# Mutating a minibinder against a HicB-family protein

The target is a predicted nuclease of the RNase H fold, HicB family, from Lachnospiraceae.

Target sequence: MSNKIAYPVVLTPDECGYLVYVPAFNIDTSGENMADAMEMARDAIGIIGIEYQDQGIELPSVDSGKIVTEKDDIVTYVDIDFDTYRLKCDNKKVRKNVTIPYYLNVKAEKLGLNFSRILEEALLAKVGY

Starting binder: ERKERQKAFKKIKKELEEVVKEGKGKDKEEIEEKILQILLSNKEISVQQALYLLLRIYFKYPDFRDFDYKEIFEKFLEKKNQ

Modelled complex:
């Protein structure tokens, strides 16, 4: 079962993007556009939230009371599943067996490429990190 | 007020991002000292905001996965109280 929690987020339009405020955590961040701003908010909540959990600090209530806004502010909500977010931050490594064309292996080894690092970068791009 | 604080914070975040990007291949201790001085440059930066920025460097920049954000954070706390 999903353990998603939704927190309020205040977006304030700025010259080339949005200023982001998360009242429950009293955290600021920013984004280049609306989608980036919401992702940055989710990341800020996740980063601080898992640190709170690791320290035994209770996560903030989703009820932030009266949210102070200014003209053109947008109040929205971002959800987060802290268990899933913790997996994104986990440095645990897994072994996988793969097969690649012989000619590619020869060229890659001559260049001294790190196969694990290249695979990680490609996977990150595909899963949306 | 909030908007002015947020703009100051956005500037600090951008400065840190530039230092991290330009610091690839440079002396680790020099880059860590620059990060600390940027965090200290604005007295309005809260302890929680400084922690967020340090954790962001640690988690979002692959070249900084050995970054000792806890040591820098402890230095920030020590100097902020002086």
């Amino acid at each position: 079962m999903s353990n998603k929690i939704a927190y309020p987020v205040v977006l304030t339009p700025d010259e080339c993007g949005y200023l982001v405020y998360v009242p429950a955590f009293n955290i600021d961040t920013s984004g280049e556009n609306m989608a980036d701003a919401m992702e940055m908010a989710r990341d800020a909540i996740g980063i601080i939230g898992i640190e709170y959990q690791d320290q035994g600090i209770e996560l903030p209530s989703v009820d932030s009371g009266k949210i102070v806004t200014e003209k053109d502010d947008i109040v929205t909500y971002v959800d987060i599943d802290f268990d899933t977010y913790r997996l994104k931050c986990d440095n645990k490594k897994v072994r996988k067996n793969v097969t690649i064309p012989y000619y590619l292996n020869v060229k890659a080894e001559k260049l001294g490429l790190n196969f694990s690092r290249i695979l990680e970068e490609a996977l990150l791009a595909k899963v949306g990190y | 007020e909030r908007k002015e604080r947020q703009k100051a914070f956005k500037k600090i975040k951008k400065e840190l991002e530039e230092v991290v990007k330009e610091g690839k291949g440079k002396d680790k201790e020099e880059i860590e000292e620059k990060i600390l001085q940027i965090l200290l440059s604005n007295k309005e930066i809260s302890v929680q905001q400084a922690l967020y920025l340090l954790l962001r460097i640690y988690f979002k920049y692959p070249d900084f996965r050995d970054f000792d954000y806890k040591e820098i954070f402890e230095k920030f706390l020590e100097k902020k109280n002086q």

Every structure and binding outcome here is computed, not measured.

## K10Q

Introducing K10Q into the starting binder keeps its predicted affinity about the same. In helix 1, K10 forms a salt bridge with target D14 and rests against target S30. Neutral glutamine keeps only the latter contact, so the charge pair appears dispensable.

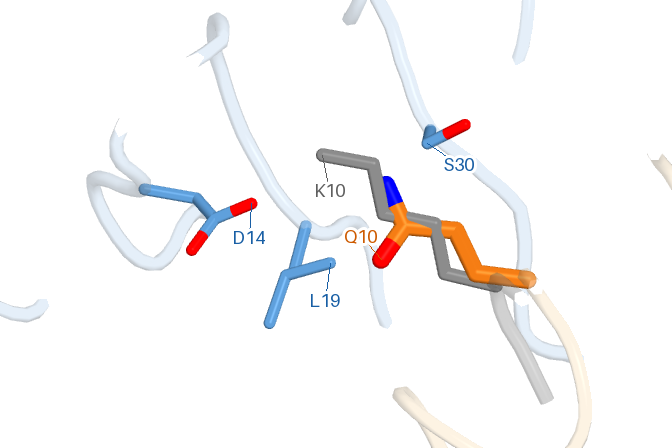
K10Q, with the old side chain gray, the new one orange, and target D14, L19 and S30 blue. Here and below, any dashes link polar atoms that lie close in one sampled model; the text follows the consensus of the predictions, so the two can differ.

## L51I

With L51I in place, the binder is expected to bind about as well. L51, in helix 3, lies against target I48, which isoleucine only grazes. This hydrophobic contact seems to tolerate some slack.

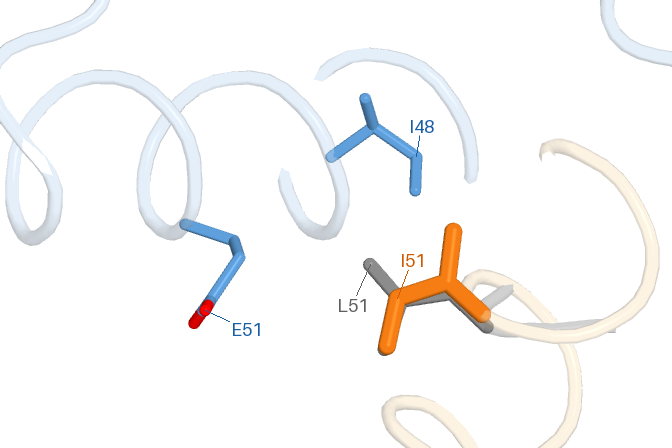
L51I beside target I48 and E51.

## F59L

The mutation F59L brings essentially no change in predicted binding. Leucine keeps this helix 3 position's contact with target C89 and adds target I47, suggesting that an aliphatic side chain can stand in for the ring.

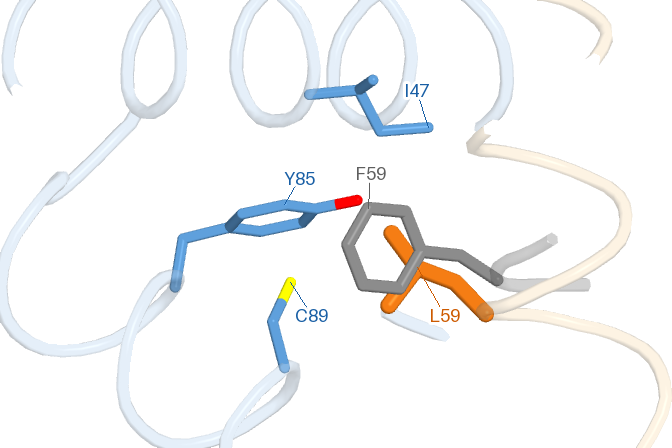
F59L with target I47, Y85 and C89.

## Y52A

Compared with the running best, Y52A produces looser predicted binding. From helix 3, binder Y52 hydrogen-bonds to target T29 and nestles among target T29, A44, I47 and I48. Alanine has neither the hydroxyl nor the ring, a likely reason for the decline, although the mutant cannot be placed reliably on the target.

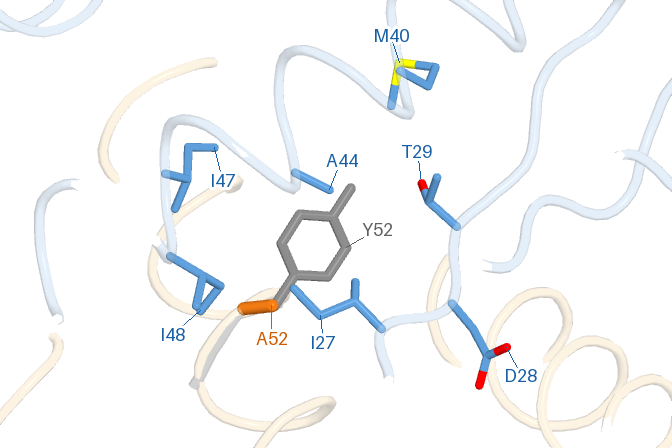
Y52A laid onto the earlier design's pose, near target T29, A44, I47 and I48.

## K10H+R65Y

Introduced together, K10H+R65Y roughly conserve the computed affinity. Histidine gives up the salt bridge to target D14 and only brushes target S30. In a binder loop, position 65 trades a salt bridge with target E120 for packing against target R95. Binder Q48 also loses its hydrogen bond to the target's own Y52. None of these polar links looks essential.

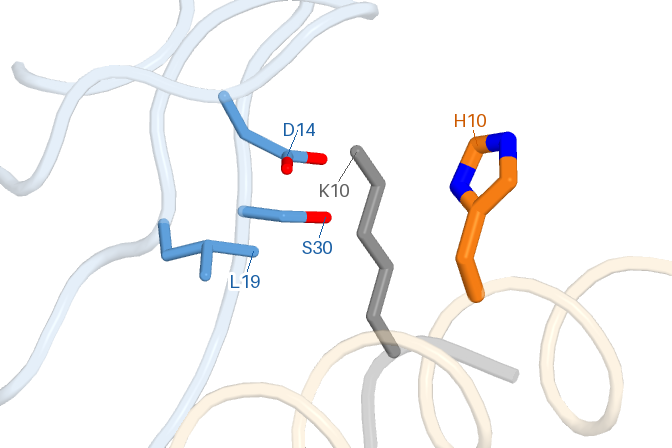
K10H near target D14, L19 and S30.

## Y52R+L55P

Introducing Y52R+L55P sharply lowers the predicted affinity. Arginine puts a charge where tyrosine meets a largely nonpolar patch. Proline replaces a leucine that lies against target I47 and E51 and, lacking a backbone NH, may distort helix 3. Either could hurt, but the mutant's placement is uncertain and the effects cannot be separated.

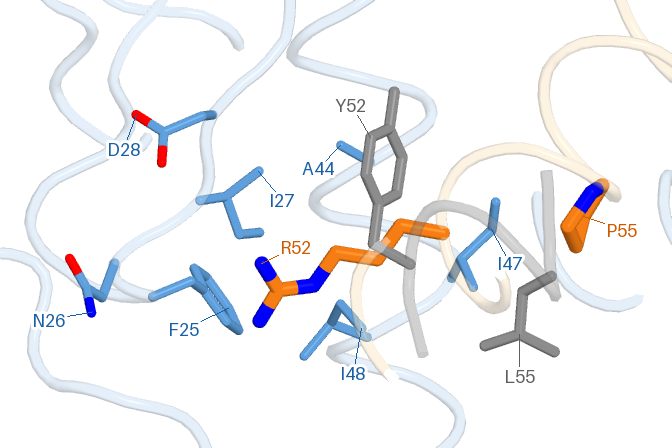
Y52R+L55P with target I27, A44, I47 and I48.

## R5K+R56K

With R5K+R56K in place, modelled binding is about the same. In helix 1, R5 forms a salt bridge with target D28, whereas the shorter lysine finds no lasting partner. In helix 3, position 56 moves its packing from target M40 to I47. Both sites stay positive, and neither appears to require arginine.

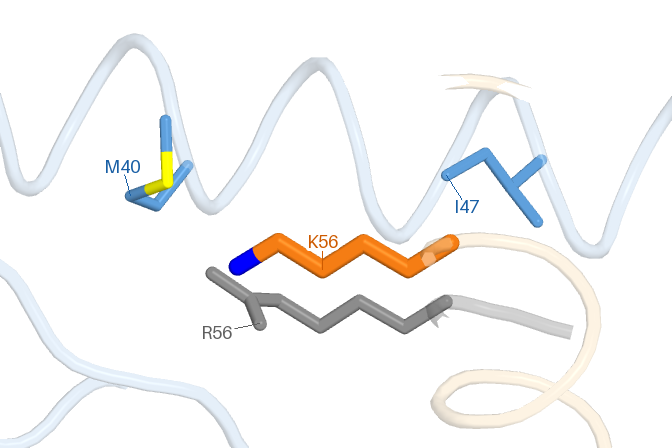
R56K beside target M40 and I47.

## R56K+R65F

The binder receives R56K+R65F, and predicted binding hardly changes. K56 again meets target I47 instead of M40, while F65 loses the salt bridge to target E120 and merely skims target K92 and K93. Elsewhere, binder K3, Q49 and Y58 gain contacts with target E70, D28 and K92 respectively, and binder K10 leaves target S30. Gains and losses may cancel.

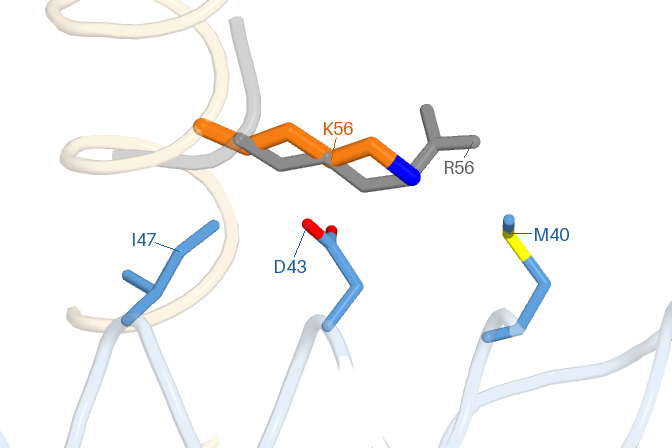
R56K with target M40, D43 and I47.

## R5M+K7I

Against the running best, R5M+K7I produces roughly equivalent computed binding. Methionine cannot keep the salt bridge to target D28. Further along helix 1, K7 scarcely reaches target D14 and L19, whereas isoleucine settles against that leucine. The hydrophobic contact may offset the lost charge pair, or both may matter little.

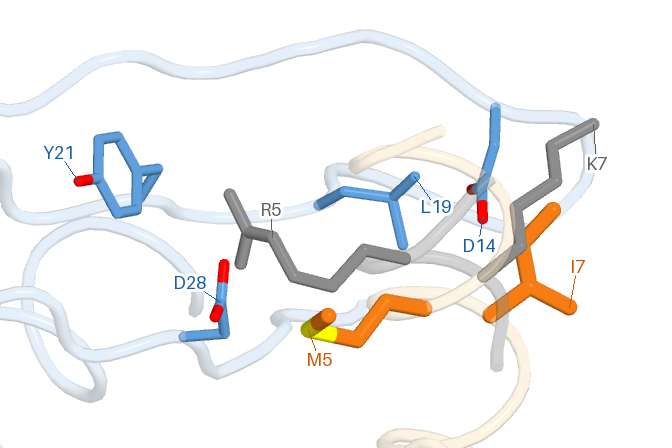
R5M+K7I among target D14, L19, Y21 and D28.

## K7V+Y52F

Introduced into the binder, K7V+Y52F compromise the predicted affinity. Valine replaces a lysine with only marginal contacts, while phenylalanine keeps the ring but lacks the hydroxyl that bonds to target T29. The hydroxyl is a reasonable suspect, but no dependable bound structure emerges, and K7V may contribute.

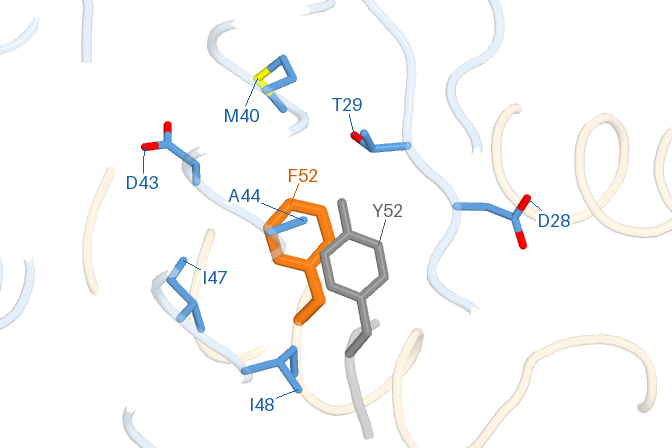
Y52F near target T29, A44, I47 and I48.

## K10Y+Y52Q

Introducing K10Y+Y52Q lowers the modelled affinity. Y10 loses the salt bridge to target D14, but hydrogen-bonds to the backbone of target C16 and touches target S30 and E32. Q52 bonds to target T29 and the M40 backbone, yet no longer reaches target I48. The binder shifts, gaining salt bridges through its K13 and K14 while its Q6 and Q48 lose hydrogen bonds. The new contacts apparently fail to compensate.

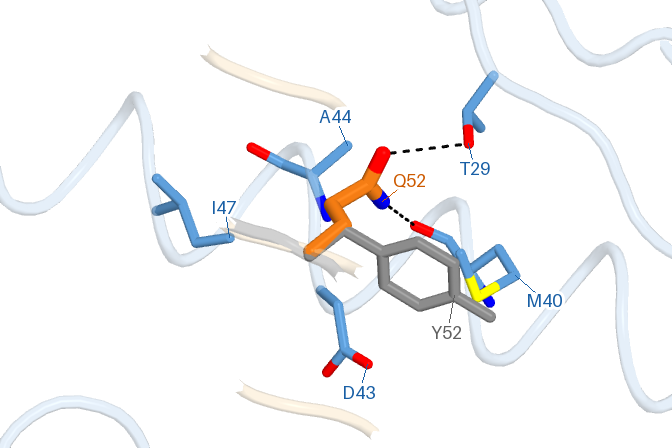
Y52Q with target T29, M40, A44 and I47, the old binder laid onto the new pose.

## K3R+Q49E

With K3R+Q49E in place, the binder is expected to bind much as before. In helix 1, arginine retains the contact with target T12, adding salt bridges to target E70 and D73 and a hydrogen bond to the target's K71 backbone. In helix 3, Q49 hydrogen-bonds to target D28; glutamate bonds to that residue's backbone but brings two negative charges together. Binder Q48 also loses its bond to target Y52. These costs may mask a benefit from arginine.

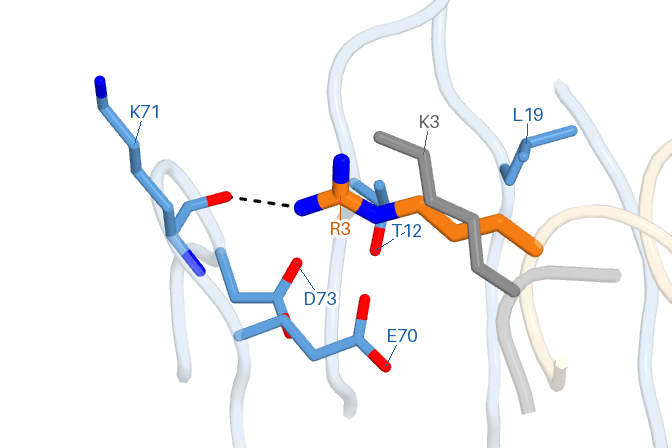
K3R near target T12, E70, K71 and D73.

## L51F+Y52I

The change to L51F+Y52I brings a decline in predicted binding. F51 meets target I47 rather than I48, and I52 keeps target A44 and I47 but loses T29 and I48. The binder shifts, again losing hydrogen bonds from its Q6 and Q48. A ring at the neighbouring position seems a poor substitute for the tyrosine.

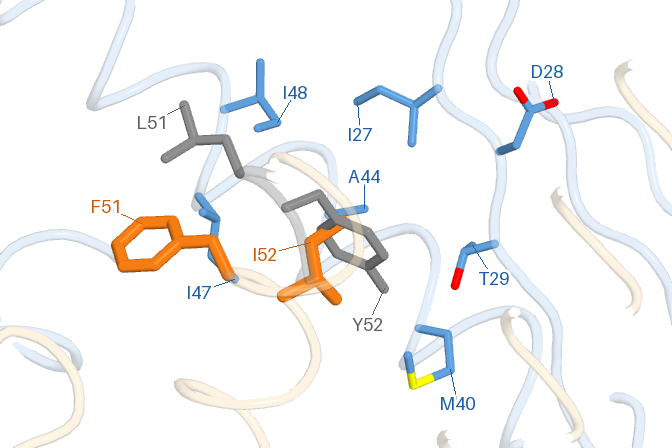
L51F+Y52I with target T29, A44, I47 and I48.

## Y69L

Compared with the running best, Y69L produces about equivalent modelled binding. Y69, in helix 4, only grazes target E51, and leucine makes no persistent contact, so there is probably little to lose. Binder K3 gains a salt bridge to target E70 without evident benefit.

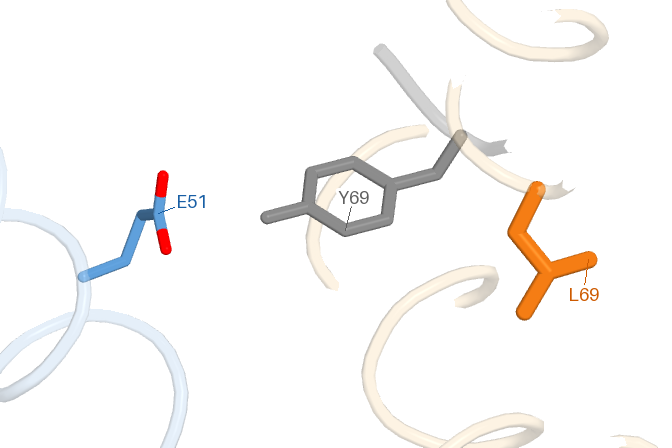
Y69L and target E51.

## Y52Q

Introduced alone, Y52Q weakens the predicted affinity. Glutamine preserves the hydrogen bond to target T29 and adds one to the target's M40 backbone, but loses packing against target T29 and I48. The binder shifts, and its Q48 loses the bond to target Y52. Hydrogen bonding without the ring thus seems insufficient. The starting design remains the running best.

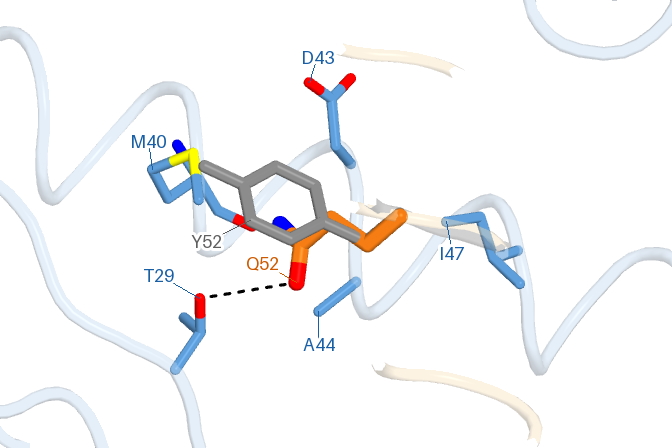
Y52Q near target T29, M40, D43, A44 and I47, the old binder overlaid on the new pose.

## F9T

Introducing F9T greatly raises the predicted affinity. In helix 1, F9 lies against target D28 and T29, whereas threonine touches only D28. Binder Q49 gains packing and a backbone hydrogen bond with that aspartate, although binder Q6 loses its bond to it and binder Y52 leaves target I47. A small polar side chain plausibly suits this polar stretch of strand better than a bulky ring, letting Q49 settle against it. F9T is carried forward as the running best.

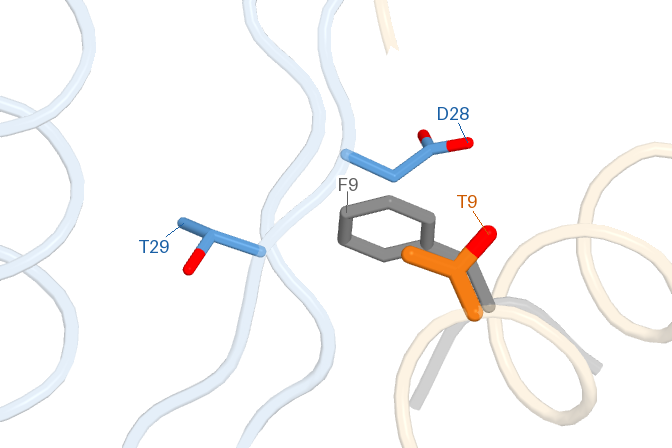
F9T beside target D28 and T29.

## A8R+F59Y

With A8R+F59Y added to F9T, the binder is predicted to bind better. Position 8, in helix 1, has no stable target contact before or after. F59 touches target I47, I50 and C89 in the running best; tyrosine keeps I50 and hydrogen-bonds to target E51, against which binder Y69 now packs too. The added hydroxyl is a plausible explanation, but neither mutation is tested alone. Both are carried forward.

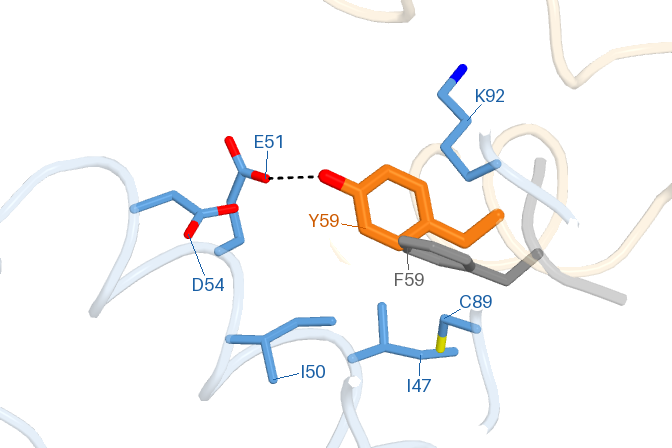
F59Y among target I47, I50, E51 and C89.

## The final design: A8R+F9T+F59Y

The overall best carries these three mutations. It is predicted to bind far better than the starting design, with a confidently modelled interface.

Final binder: ERKERQKRTKKIKKELEEVVKEGKGKDKEEIEEKILQILLSNKEISVQQALYLLLRIYYKYPDFRDFDYKEIFEKFLEKKNQ

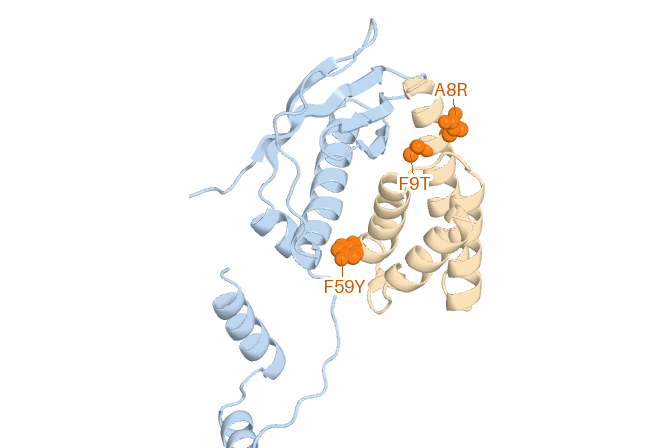
The final complex, with the target pale blue, the binder pale orange and the side chains changed by A8R+F9T+F59Y as orange spheres.

## What this target wants from a binder

The predictions favor an interface carried by binder helices 1 and 3. At binder position 52 they favor tyrosine, whose ring covers target A44 and I48 while its hydroxyl bonds to target T29. Every mutant that replaces it fares worse. At position 9, facing target D28, they strongly prefer small, polar threonine to phenylalanine. Tyrosine at 59, reaching target E51, is favored in combination with R8.

Around these, the best model keeps nonpolar L51 and L55 against target I48 and I47, and uses binder Q6, Q48 and Q49 to hydrogen-bond to the target backbone. Binder R2 and K60 pair with target D73 and D43, though neither is tested by mutation. Binder positions 5, 10, 56 and 65 tolerate the substitutions tried while Y52 is present.

The predictions argue against replacing binder Y52, restoring the bulky ring at 9 and, less certainly, putting proline in helix 3. They also caution that extra salt bridges need not mean tighter binding.